# Side-chain swaps in a minibinder against tRNA-specific adenosine deaminase

The target is tRNA-specific adenosine deaminase from Alphaproteobacteria.

Target sequence: MDGFLNFVAQQALKEAFSAGENGEIPVAAAVFIPEEKKIIAMASNRTEQDNDPTAHAEILAVREACRILKAPRLPKCDIYVTLEPCPMCATAIAFARIRRLYFGAYDVKGGAVEHGCRMFESQTNLKMPEIYGGIKENDAALLLKNFFQNLRTAEK

Starting binder sequence: MSNYKADQISTDQLDFAMSFLMQYAQRNPGEESVREAAEEVAYYEKEIGDTPVVQRAKRELAELES

However plausible, all structures and binding effects described here are computed predictions, not measurements.

## 1. S2->H

Swapping S2->H in the starting binder leaves predicted affinity essentially unchanged. Neither side chain at this loop position keeps a hold on the target. The starting design remains the parent, the best so far and the base for further swaps.

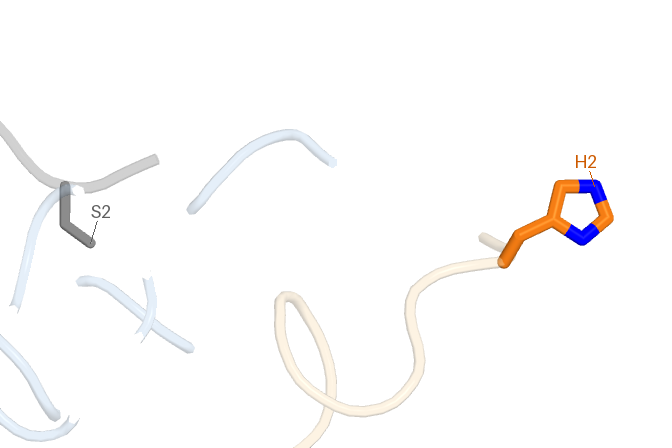
S2->H, with the old binder overlaid on the new pose, the old side chain gray and the new orange; target residues, otherwise blue, are too distant to appear. The close-ups each come from a single predicted structure, whose polar contacts are dashed; only those that persist from model to model count as bonds in the text.

## 2. K5->M and Y44->E

With K5->M and Y44->E, the modelled interface is about as good as before. The binder's K5 grazes target L151 and E155, and its Y44 grazes F148 and R152; neither replacement makes a lasting contact. The pose shifts and binder E40 stops packing against target R152, at no evident net cost. The parent stays.

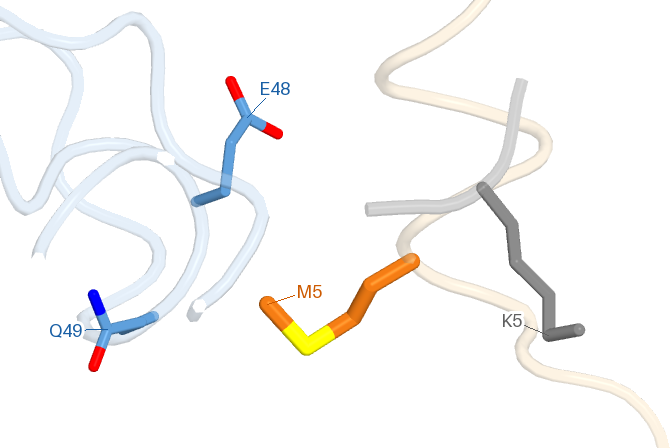
K5->M, with the old binder overlaid on the new pose and target E48 and Q49 drawn.

## 3. E40->D

The swap E40->D brings a large predicted gain. In the binder's second helix, glutamate lies against target R152 and forms a salt bridge with it. Aspartate, one methylene shorter, keeps the bridge while packing against and hydrogen-bonding to target Q149.

Binder L21 now also reaches Q149, and binder Y44 hydrogen-bonds to the backbone of target F148, although binder S19 loses its packing on target K109. The shorter acid probably lets the binder settle more snugly against this target helix without giving up the charge pair. This design becomes the parent.

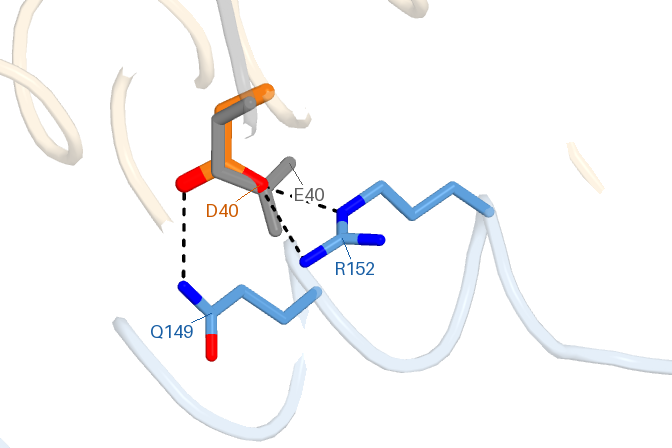
E40->D beside target Q149 and R152.

## 4. Q23->I

Predicted affinity falls with Q23->I. Glutamine, in the binder's first helix, hydrogen-bonds to the backbone of target loop residues Y106 and V108. Isoleucine still rests against V108 but has no polar group to offer, so the lost bonds are the likely cause. A new contact between binder F20 and target K145 does not compensate, and the swap is dropped.

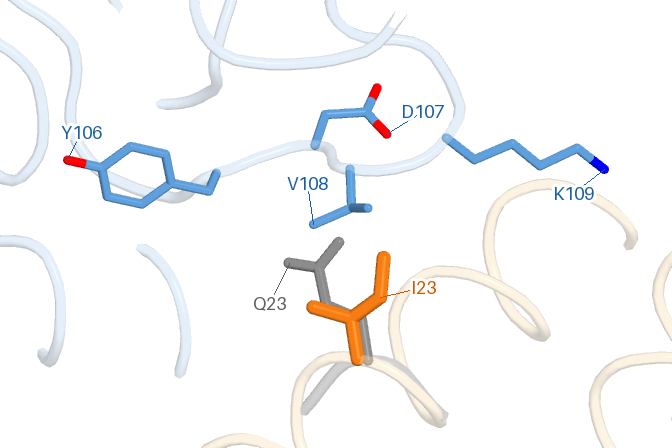
Q23->I at the target loop from Y106 to K109.

## 5. Y4->V and Y43->F

Together, Y4->V and Y43->F improve the modelled interface. In the binder's opening loop, Y4 packs against target F147, whereas the smaller valine meets G23, F147 and L151. In the second helix, phenylalanine gives up tyrosine's hydrogen bond to the target L151 backbone and packs against that residue as well as R152. Binder E39 also gains packing on R152.

Both swaps remove a hydroxyl near a largely nonpolar patch, which may suit that surface, but their contributions cannot be separated. Both are carried forward.

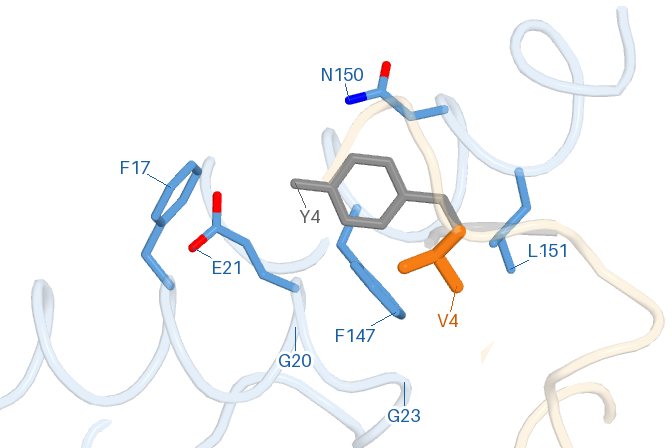
Y4->V among target residues including G23, F147 and L151.

## 6. S10->G and D40->S

The pair S10->G and D40->S gives a predicted loss. Binder position 10 only brushes target E48 with either residue. At position 40, serine loses aspartate's hydrogen bond to target Q149 and its salt bridge with R152. Binder L21 also parts from Q149, though binder E36 picks up a hydrogen bond to it. Removing the acid is the likelier cause, but glycine may also loosen the loop. Neither swap is kept.

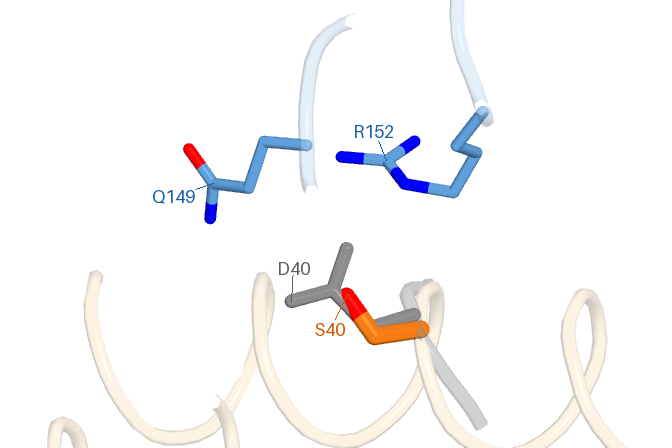
D40->S with target Q149 and R152.

## 7. L21->D and D40->M

When L21->D accompanies D40->M, the modelled interaction gets much weaker. Binder L21 packs against target K145, F148 and Q149; aspartate trades all this for a salt bridge with R152. Methionine at position 40 lies on target F148 and R152 but forfeits the old hydrogen bond and salt bridge. Farther away, binder Q13 and Q23 lose hydrogen bonds to target E48 and V108, respectively.

A nonpolar residue and an acid have in effect changed places. Since R152 still has an acidic partner, the result suggests that the placement of each chemistry matters more than the mere presence of a charge pair. The parent is retained.

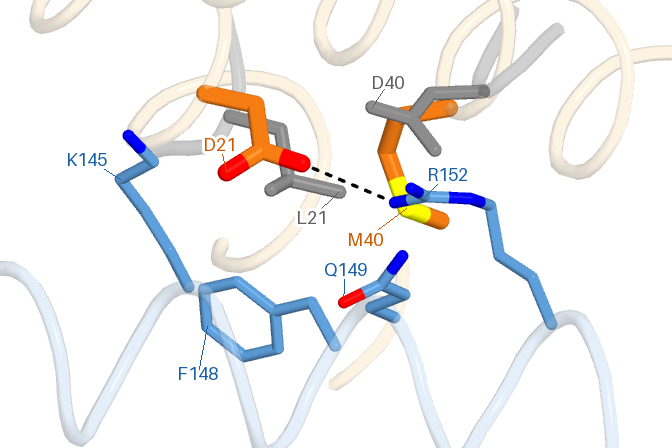
L21->D and D40->M facing target K145, F148, Q149 and R152.

## 8. I9->L and A17->G

Predicted affinity rises with I9->L and A17->G. Leucine, branching farther from the backbone, keeps isoleucine's contacts from the binder loop to target G23 and L151 and adds F147. In the first helix, glycine only skims target F148, on which alanine packs.

Binder V4 leaves target G23 and F147, binder Q13 moves its hydrogen bond from target E48 to the G23 backbone, and binder F20 gains target K145. Leucine may fit the patch better, or losing the methyl group may let the helix resettle; neither swap is tested alone. Both pass into the new parent.

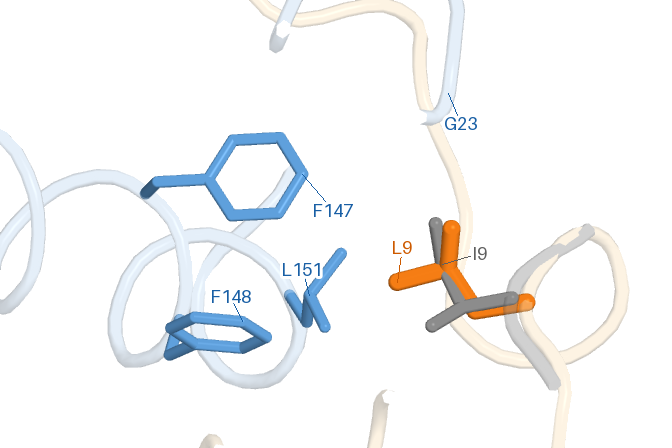
I9->L near target G23, F147, F148 and L151.

## 9. S19->A and F20->Y

Combining S19->A with F20->Y makes little difference to predicted affinity. Binder S19 scarcely meets target K109, while alanine forms a backbone hydrogen bond with it. Tyrosine keeps phenylalanine's packing on target L144 and K145 but loses A105 and A141. A small gain may offset a small loss, or both changes may be unimportant. The parent stands.

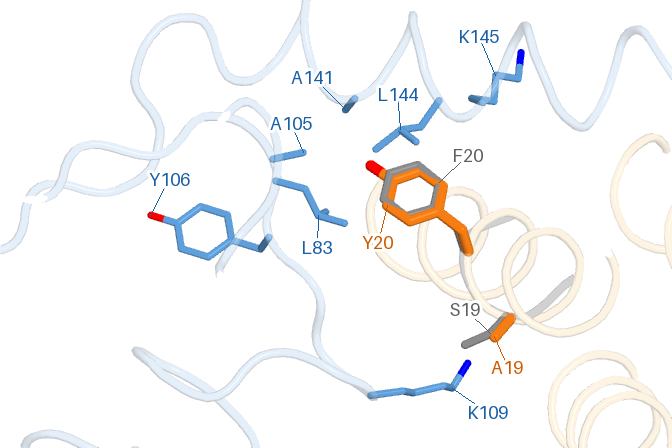
F20->Y and S19->A with target residues including A105, K109, A141, L144 and K145.

## 10. F43->L and R56->E

The modelled interface deteriorates with F43->L and R56->E. Binder F43 covers target L151 and R152, whereas leucine touches T153 instead, and binder E39 loses its packing on R152. In the third helix, R56 lies against the like-charged target K109; glutamate removes that repulsion but hardly reaches the lysine. As the charge reversal looks harmless, the missing aromatic ring is the more plausible cause. Both swaps are discarded.

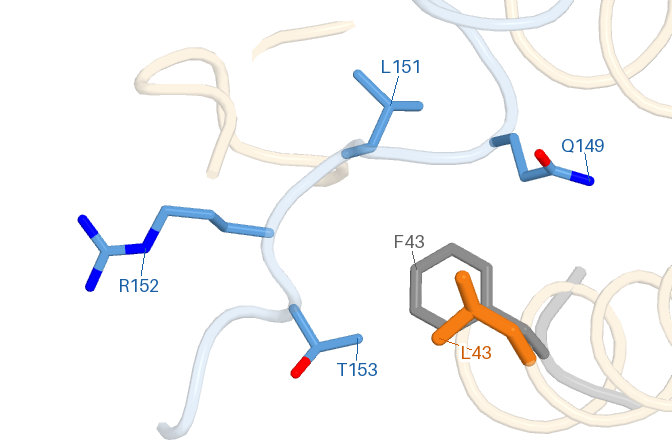
F43->L beside target Q149, L151, R152 and T153.

## 11. R56->A

On its own, R56->A leaves predicted affinity about level. Alanine removes both the packing against target K109 and the nearness of two positive charges. These effects may cancel, or each may be small. The arginine appears dispensable, which supports attributing the previous loss to binder position 43. The parent is unchanged.

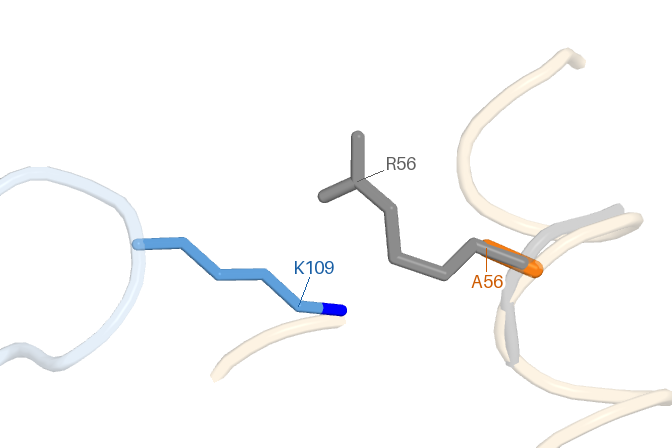
R56->A and target K109.

## 12. R27->I

The swap R27->I yields neither a predicted gain nor a loss. Arginine in the binder's first helix forms a salt bridge with target E137, while isoleucine finds no steady partner. Binder Y24 also loses target L142. The contacts alone do not explain this tolerance, though a salt bridge open to water often contributes little. The parent keeps R27.

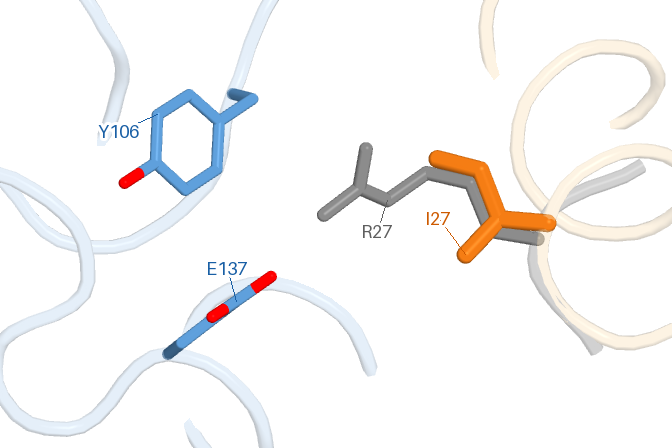
R27->I near target Y106 and E137.

## 13. K5->V and Q23->V

With K5->V and Q23->V, predicted affinity decreases. Binder position 5 stays at the fringe, brushing target L151 either way. At position 23, valine preserves packing on target V108 but loses the backbone hydrogen bonds to Y106 and V108, and binder Y24 parts from target L142. The resemblance to Q23->I suggests that nonpolar contact cannot stand in for the amide here. Neither swap is adopted.

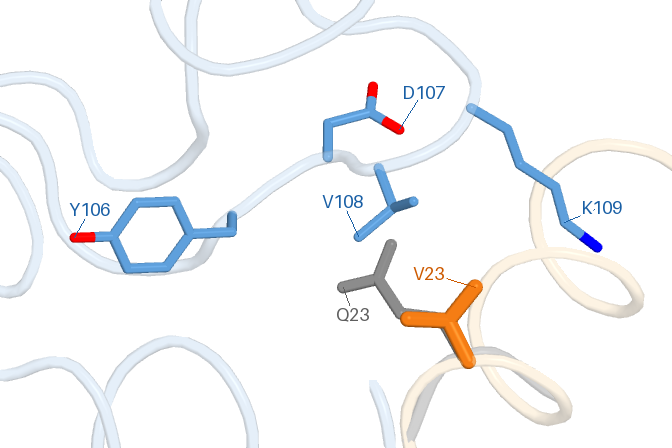
Q23->V against target Y106, D107, V108 and K109.

## 14. V34->I and R59->A

The modelled interaction holds steady after V34->I and R59->A. These positions, in the binder's second and third helices, have no persistent contact with the target before or after, which fits the lack of effect. The parent stays.

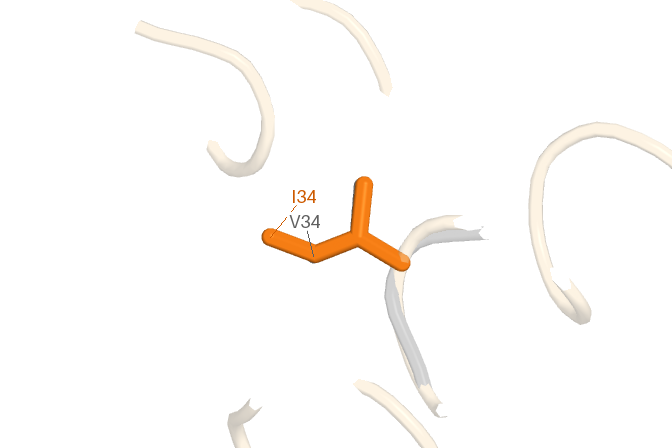
V34->I, with no target residue near enough to draw.

## 15. L14->K and F43->L

A large predicted loss follows L14->K and F43->L. In the binder's first helix, L14 lightly touches target L151, and lysine makes no stable contact. Leucine at position 43 this time keeps target L151 and R152. Elsewhere, binder F20 loses target A105 and K145 and binder Y24 loses L142, while binder A6 and Y44 gain L151.

The contacts at the swapped positions do not explain so large a drop. Lysine may disturb the seating of the first helix, adding to any cost of removing the ring, but neither swap is isolated. Both are dropped.

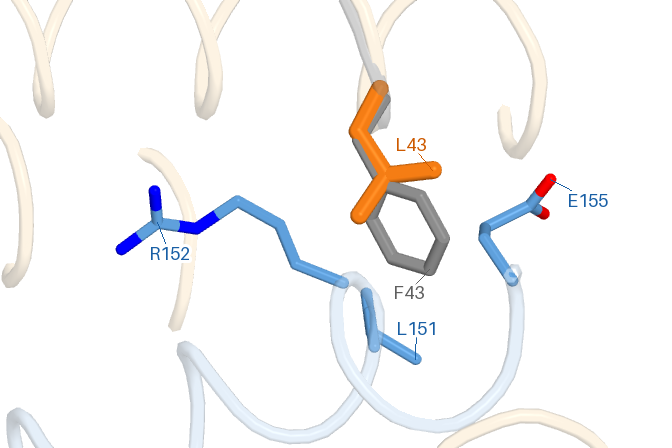
F43->L with target L151, R152 and E155.

## 16. E39->D and R56->Q

Predicted affinity stays much the same with E39->D and R56->Q. Either acid at binder position 39 packs against target R152 and forms a salt bridge with it, so shortening adds no contact here, unlike at position 40. Glutamine at position 56 removes the like charge beside target K109 along with most of the contact. The parent is retained.

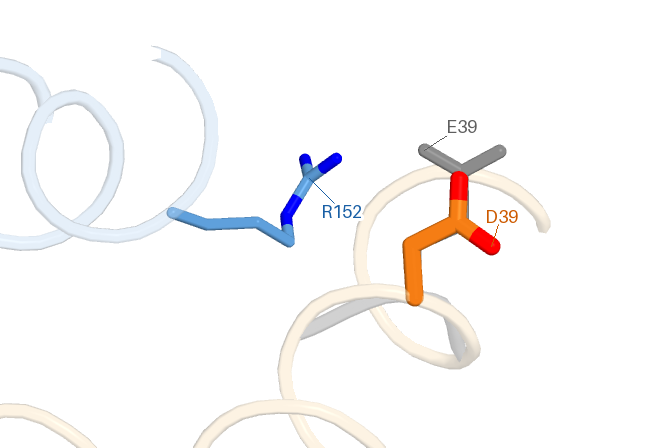
E39->D next to target R152.

## 17. K5->R

The swap K5->R has no appreciable effect on predicted affinity. Lysine grazes target L151 and E155, and arginine grazes only L151. Binder V4 regains target F147 without evident benefit, and the swap is not kept.

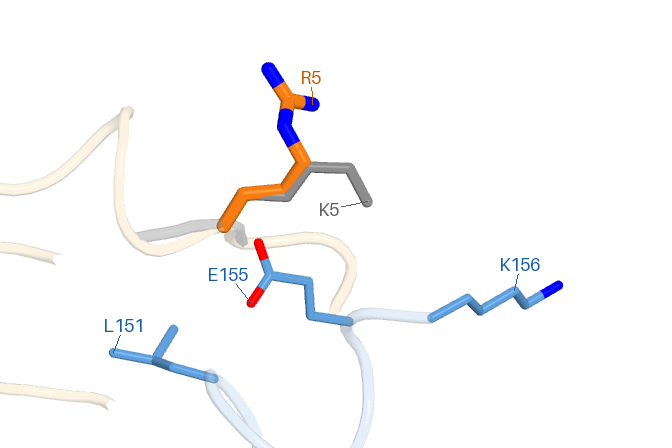
K5->R near target L151, E155 and K156.

## What the target wants from a binder

The best overall is design 8, which carries Y4->V, I9->L, A17->G, E40->D and Y43->F and shows a large predicted gain over the start.

Final binder sequence: MSNVKADQLSTDQLDFGMSFLMQYAQRNPGEESVREAAEDVAFYEKEIGDTPVVQRAKRELAELES

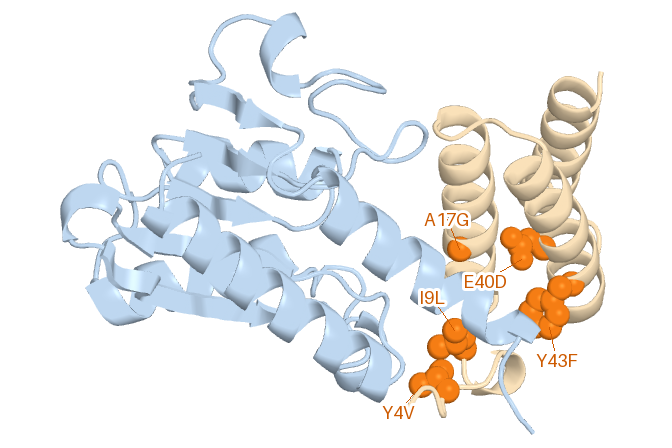
The whole final complex, with the target pale blue, the binder pale orange and side chains that differ from the start as orange spheres.

The predictions favor a nonpolar face laid along the target helix that runs through A141 to R152. Binder F16 rests on target I25, L83 and F148, while binder F20, L21 and Y24 gather around target K145 and its neighbors. Leucine at binder position 9 covers target G23, F147 and L151, and phenylalanine at 43 covers L151 and R152. Each of these two arrives with a second swap, and the roles of F16 and Y24 are inferred from contacts alone.

Around that face, the predictions favor precisely placed polar groups. Binder position 40 does best with a short acid that engages both target Q149 and R152, and position 23 with a glutamine that bonds to the backbone of target Y106 and V108. Binder positions 2, 5, 27, 34, 39, 56 and 59 each tolerate at least one replacement.

The models disfavor branched nonpolar residues at binder position 23 and designs that remove the acid at 40. They also disfavor designs with leucine at 43, lysine at 14 or aspartate at 21, although, except at position 23, these warnings rest on paired swaps.